Q: How can a binder cover exposed aromatic side chains while satisfying the charges and backbone groups around them? That is the problem at this site on a polymerase nucleotidyl transferase domain-containing protein.

The target is: MITREQINQVVETIVQNVHPEKVILFGSYANGNPGEDSDLDLLVIKDMPQKRVQRGREIRKFLRGMAIPIDLLVYTPQEIEEWHDTKSAFVTKIVDQGQVLYG

The starting minibinder, of 92 residues, is: GAKALYNLLVGAAKAGKKDVDDAKRLFAKLAENVEAGLLDPREVWYNIRQAIKKFFSPEQKAKKKAYIKEFERLKAQVDIVDVMRDYLKANQ

Modelled complex:
């Protein structure tokens, strides 16, 4: 299982290398029910020029040495705003119900 | 096809007594973002699957299971990019 200290280390590395507006924890670790094999689920809000599918790769290069299973979603602030009126959208649920770890 | 997946999502919202118009907006926004090259097909499938799951209460476990089973059947048979393109064409 991933520890609180490991989560803090991941967030600090992202903040120091990426300078995001927010980092939001979601999924089983946010809900308090992680399994032994659960991924650490993070939404990173940052204005990045890459297409959405490529942004996670840019952030993961800073996390390689940690051996922590991380699932990253990376949205720009504008994209978050565009989805805001759609309550059933997954990213909107994360913003509304996730645990803010930075920002 | 596009109709089948759209009707599944909207039908799930109806069956779960959730906001049907929100389900329709979700589908439309997913289609627009896929066509614009802004969204990974895998994220599209994930969005629809999670929305269907969340439309049902714990008391509706059997209904949820039936809708998810149909979702997996459609996912195995169709290309999401084609579905979304067909949806947009029909709504022009």
């Amino acid at each position: 299982m991933i520890t609180r200290e490991q989560i803090n280390q991941v967030v600090e590395t992202i903040v120091q290398n990426v300078h995001p507006e927010k980092v939001i924890l979601f999924g089983s670790y946010a809900n308090g029910n992680p399994g032994e094999d659960s991924d650490l689920d993070l939404l990173v809000i940052k204005d990045m020029p890459q297409k959405r599918v490529q942004r996670g790769r840019e952030i993961r290069k800073f996390l390689r040495g940690m051996a922590i299973p991380i699932d990253l979603l990376v949205y720009t602030p504008q994209e978050i705003e565009e989805w805001h009126d759609t309550k059933s959208a997954f990213v909107t649920k994360i913003v509304d119900q996730g645990q803010v770890l930075y920002g | 096809g596009a109709k089948a997946l759209y009707n599944l999502l909207v039908g799930a919202a109806k069956a779960g007594k959730k906001d049907v118009d929100d389900a329709k907006r979700l589908f439309a926004k997913l289609a627009e973002n896929v066509e614009a090259g802004l969204l990974d097909p895998r994220e599209v499938w994930y969005n629809i699957r999670q929305a269907i799951k969340k439309f049902f209460s714990p008391e509706q476990k059997a209904k949820k299971k039936a809708y998810i089973k149909e979702f997996e059947r459609l996912k195995a048979q169709v290309d999401i990019v084609d579905v979304m393109r067909d949806y947009l064409k029909a709504n022009q």

A: The starting design uses its second and third helices and the loop between them. Helix 2 lies against target W83 and the loop from D85 to A89, the connecting loop meets target R52, and helix 3 reaches target Y75, F90 and K93. All structures and outcomes here are computed, not measured in an assay.

Q: With that design as the baseline, what do the binder edits L26G and D40N do?

A: They make a poorer predicted binder, with no reliable pose. L26 in helix 2 rests against target T86, S88 and A89, while loop residue D40 only grazes target V53. Glycine removes that packing surface and may loosen the helix, though the two edits' effects cannot be separated.

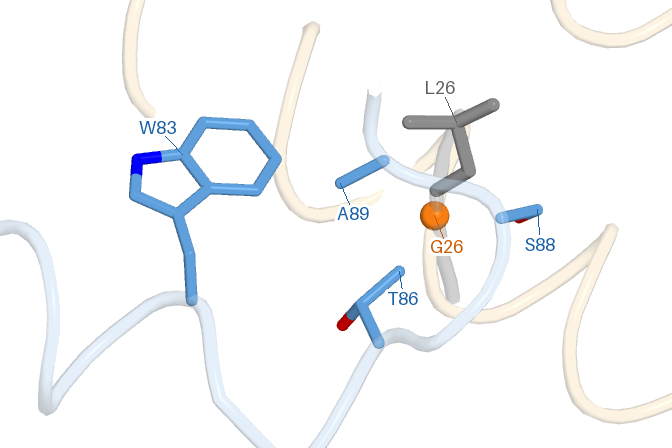
L26G is overlaid on the baseline pose near target W83, T86, S88 and A89, with the old side chain gray, the new one orange and target residues blue. Here and below, any dashes link polar atoms that lie close in one sampled model; the description keeps to bonds found in a majority of the models.

Q: What about L30I with E43M?

A: The pair is predicted to destabilize the complex, leaving its arrangement uncertain. L30 in helix 2 hardly reaches target W83, but E43 in helix 3 hydrogen-bonds to target Y75. Methionine is a poor acceptor, which may contribute.

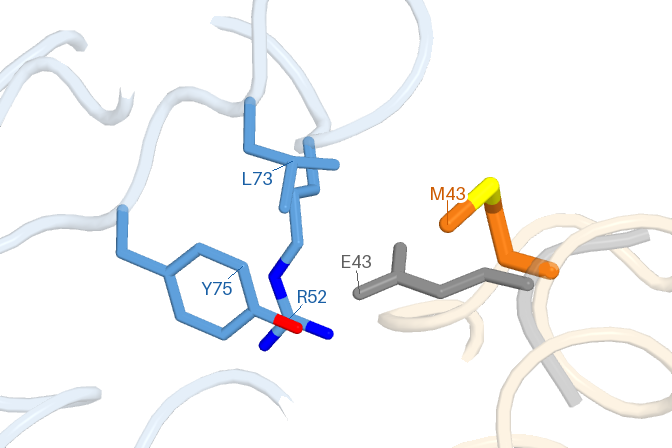
E43M is overlaid on the baseline pose near target R52, L73 and Y75.

Q: And A23L with F55I?

A: This candidate is a poorer predicted binder and cannot be placed with confidence. Both original residues meet target S88, A23 lightly from helix 2 and F55 more fully from helix 3. Added bulk or the lost ring could spoil that fit.

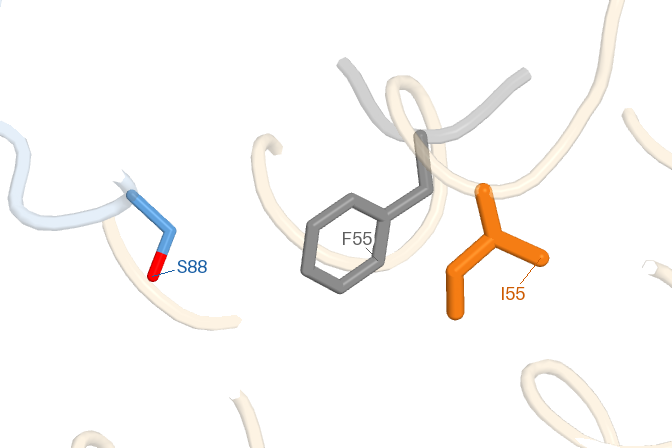
F55I is shown with target S88.

Q: How do N33V and Y46I fare?

A: They are predicted to destabilize the complex, and no dependable pose emerges. N33 in helix 2 brushes target R52 and W83, and Y46 in helix 3 lies against target F90. Both replacements are beta-branched, a shape helices tend to disfavor.

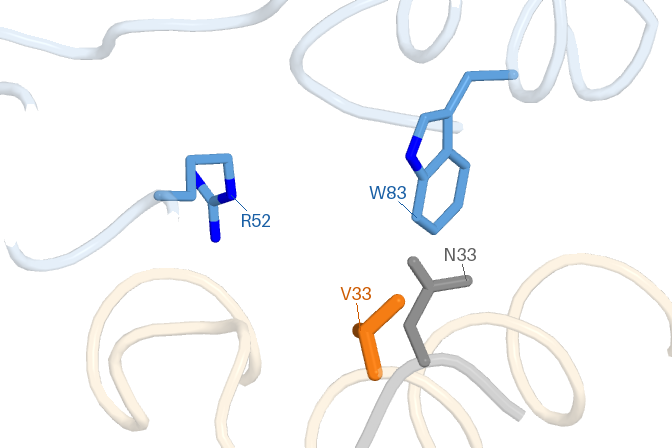
N33V is shown with target R52 and W83.

Q: What happens with L38E and Q50S?

A: The result is a far better predicted binder and becomes the baseline. In the loop, E38 keeps leucine's backbone hydrogen bond to target R52, adds a bond to that residue's backbone, and nestles against target K51 and R52, despite the like charge of target E79 nearby. In helix 3, Q50 has no steady contact, whereas S50 touches target F90 and hydrogen-bonds to target K93. Binder N33 and A36 also gain contacts, with target W83 and K51 respectively. Either edit could drive the gain.

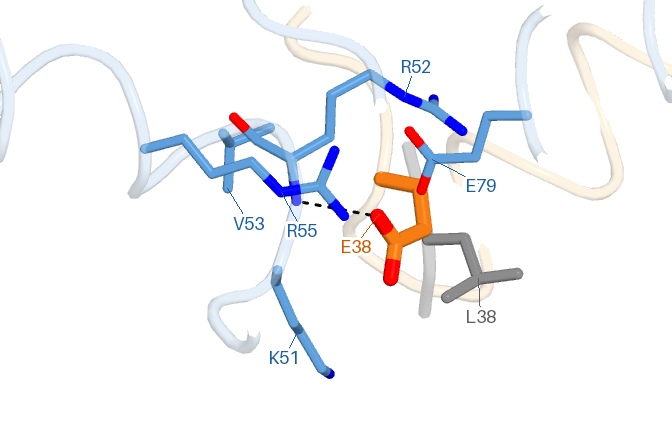
L38E is shown with target K51, R52, V53, R55 and E79.

Q: What about N33M with R42K?

A: These are predicted to destabilize the complex greatly. M33 stays against target W83 but loses asparagine's hydrogen bond to target R52. In helix 3, K42 fails to keep arginine's salt bridge to target D71, suggesting that charge alone is insufficient. Binder A36 and E38 also lose their contacts with target K51.

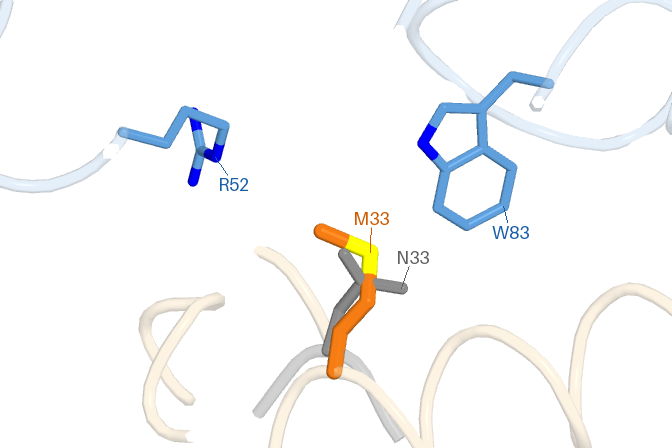
N33M is shown with target R52 and W83.

Q: And E38N alone?

A: It gives a poorer predicted binder. N38 retains only its backbone bond to target R52. Binder N33 loses its bond to that arginine, although binder E43 gains a salt bridge to it. Glutamate's length and charge probably suit this basic patch better.

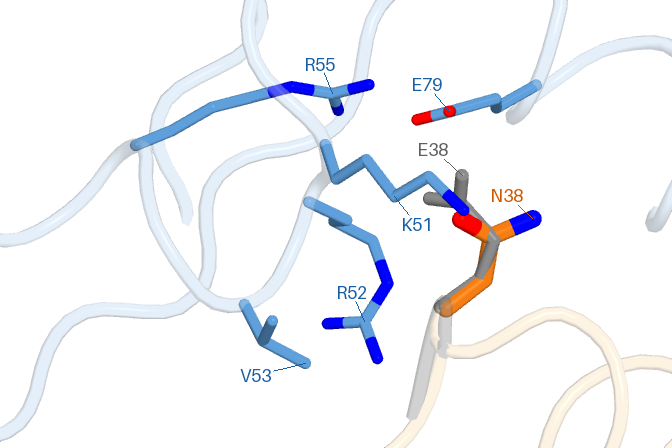
E38N is shown with target K51, R52, V53, R55 and E79.

Q: How does K29H with N33Y compare?

A: That candidate is a far poorer predicted binder. K29 in helix 2 forms a salt bridge with target D85, hydrogen-bonds to target T86 and the E82 backbone, and lies along target W83. Histidine keeps only the last contact. Y33 bonds to target E82 and W83 instead of R52, apparently without compensating.

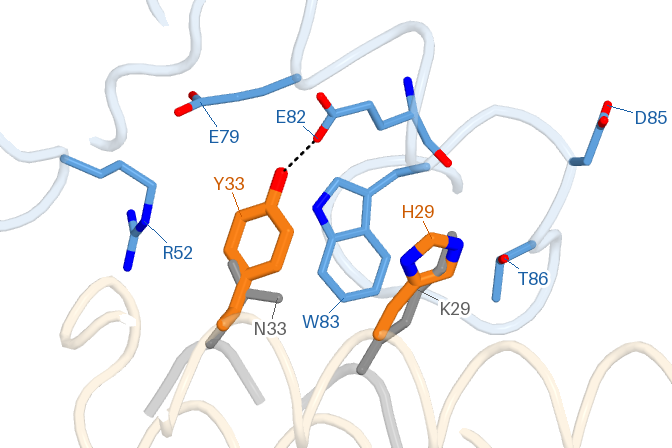
K29H and N33Y are shown with target R52, E79, E82, W83, D85 and T86.

Q: What does L39M do?

A: It is predicted to stabilize the complex and joins the baseline. Both side chains reach from the loop to target W83, while binder N33 loses its packing there. Flexible methionine may fit the ring better, but the contacts do not explain the gain.

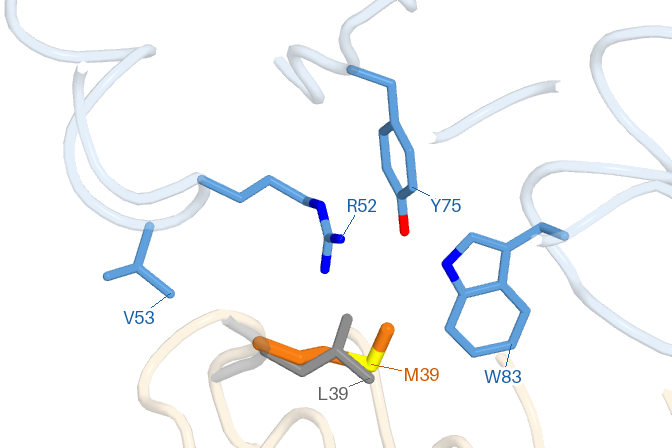
L39M is shown with target R52, V53, Y75 and W83.

Q: What about Y46R?

A: The edit yields a far poorer predicted binder, with no trustworthy pose. Tyrosine rests on target F90, so losing its ring may be costly in this baseline, but the cause is unresolved.

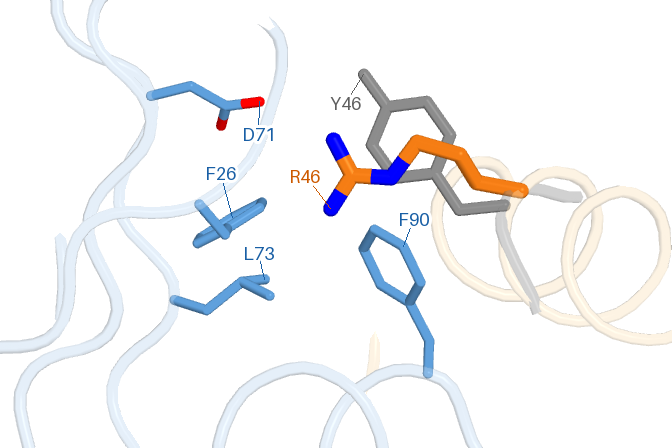
Y46R is overlaid on the baseline pose near target F26, D71, L73 and F90.

Q: And L30Q, R42D and F55I together?

A: They are predicted to destabilize the complex severely, leaving no clear pose. R42D puts a negative charge where arginine pairs with target D71, a plausible source of repulsion. However, L30 near target W83 and F55 against target S88 change too.

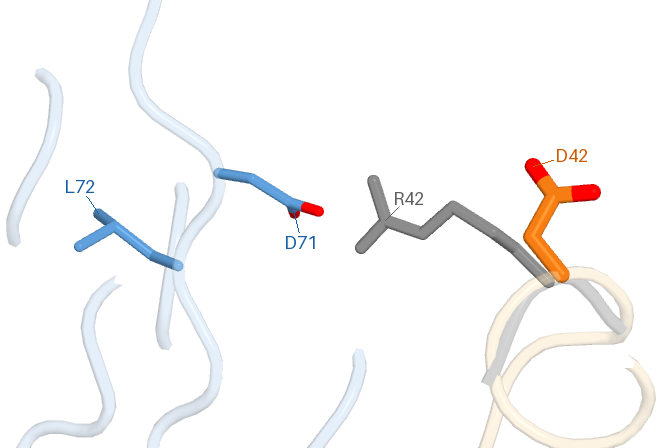
R42D is overlaid on the baseline pose near target D71 and L72.

Q: How do D22N and E43D fare?

A: A far poorer predicted binder results, its placement uncertain. D22 in helix 2 hydrogen-bonds to the backbone of target K87 and S88 and to the S88 side chain, which neutral asparagine may do less well. E43 lies against target L73 and Y75 and bonds to the latter, which shorter aspartate may not reach.

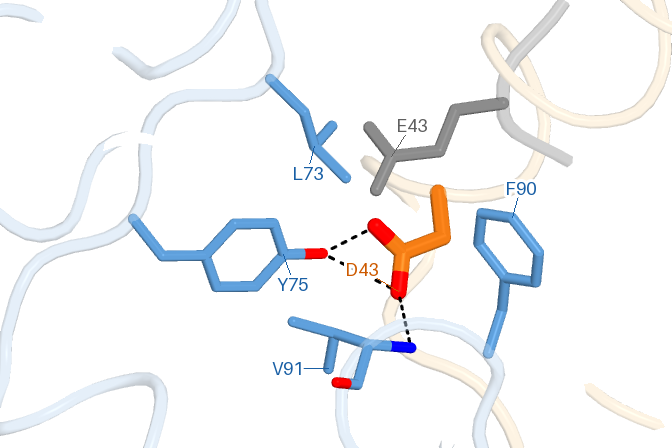
E43D is shown with target L73, Y75, F90 and V91.

Q: What about D22G with M39H?

A: This pair is predicted to destabilize the complex strongly, again without a reliable pose. Glycine removes the carboxylate holding target K87 and S88, and histidine is more polar than the methionine against target W83. Either could matter.

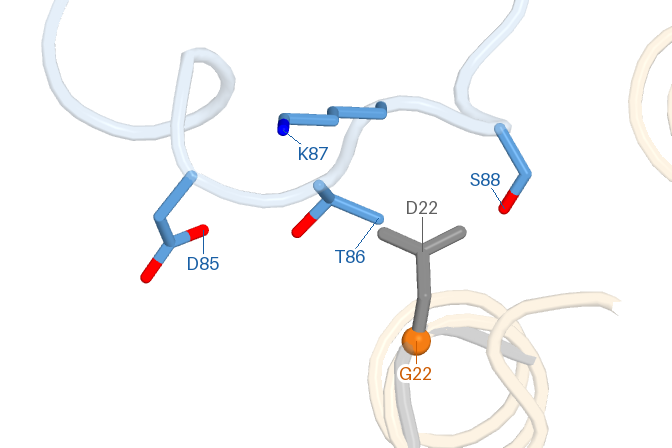
D22G is overlaid on the baseline pose near target D85, T86, K87 and S88.

Q: What do G37W, E38M and M39I do?

A: They produce a poorer predicted binder. Where glycine only skims target K51 and V53, W37 presses against both and adds a backbone bond to V53. But M38 loses glutamate's bond to the target R52 backbone, I39 leaves target W83, and binder A36 loses its bond to target K51. These losses seem to outweigh the loop's new packing.

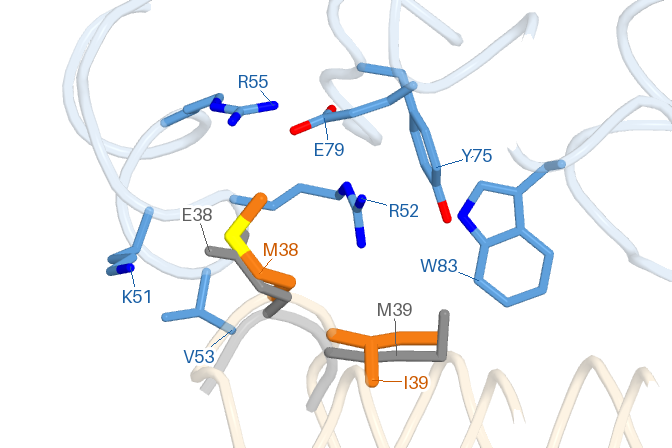
E38M and M39I are shown with target K51, R52, V53, R55, Y75, E79 and W83.

Q: And Y46R with K54S and D79N?

A: This candidate is a better predicted binder, and all three edits enter the baseline. R46 keeps tyrosine's contact with target F90 and adds a salt bridge to target D71, while binder S50 gains a backbone bond to target K93. K54 in helix 3 grazes target K87, K93 and Q97, and S54 only K93. Binder loop position 79 has no steady contact either way.

Since Y46R alone fares so badly, its effect depends on one or both companion edits. Removing a positive charge near the target lysines might help, but no candidate isolates that.

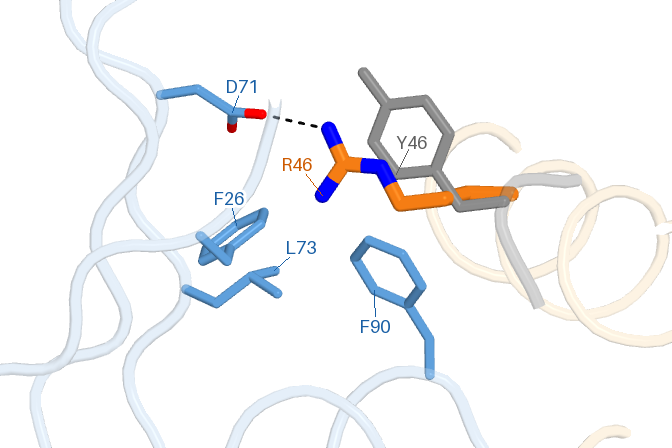
Y46R is shown with target F26, D71, L73 and F90.

Q: What does R25Q do?

A: Predicted binding is essentially unchanged, so the baseline keeps R25. This helix 2 position trades a hydrogen bond to the target D85 backbone for one to target T86, apparently an even exchange.

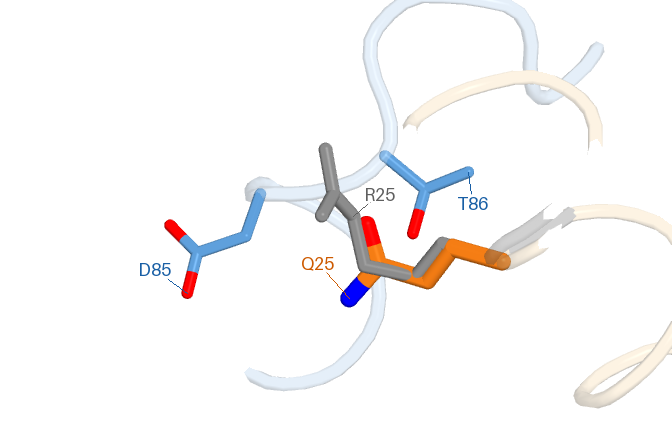
R25Q is shown with target D85 and T86.

Q: Which design ranks best overall?

A: The one carrying L38E, L39M, Y46R, Q50S, K54S and D79N. It is a far better predicted binder than the start, with a confidently modelled interface.

Its sequence is: GAKALYNLLVGAAKAGKKDVDDAKRLFAKLAENVEAGEMDPREVWRNIRSAIKSFFSPEQKAKKKAYIKEFERLKAQVNIVDVMRDYLKANQ

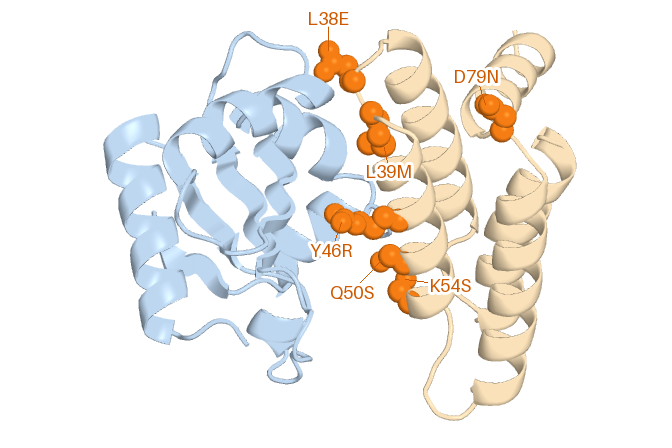
The final complex is shown with the target pale blue, the binder pale orange and side chains that differ from the start as orange spheres.

Q: So what does this target want from a binder?

A: The predictions favor well-placed polar groups around modest hydrophobic packing. On binder helix 2, that means a carboxylate at 22 for target K87 and S88, leucine at 26 against the same loop, lysine at 29 for target D85, and asparagine at 33 for target R52. Position 25 accepts arginine or glutamine.

In the binder loop, single edits support glutamate over asparagine at 38, beside target K51 and R52, and methionine over leucine at 39, against target W83.

On helix 3, the predictions favor arginine at 42 for target D71, glutamate at 43 for target Y75, serine at 50 for target F90 and K93, and phenylalanine at 55 against target S88. Arginine at 46 is favored only in the candidate that also carries K54S and D79N.

They disfavor glycine at 22 or 26, beta-branched replacements at the interface, and shortening, neutralizing or reversing the charged anchors. Most of those warnings come from combined edits, so each residue's share remains uncertain.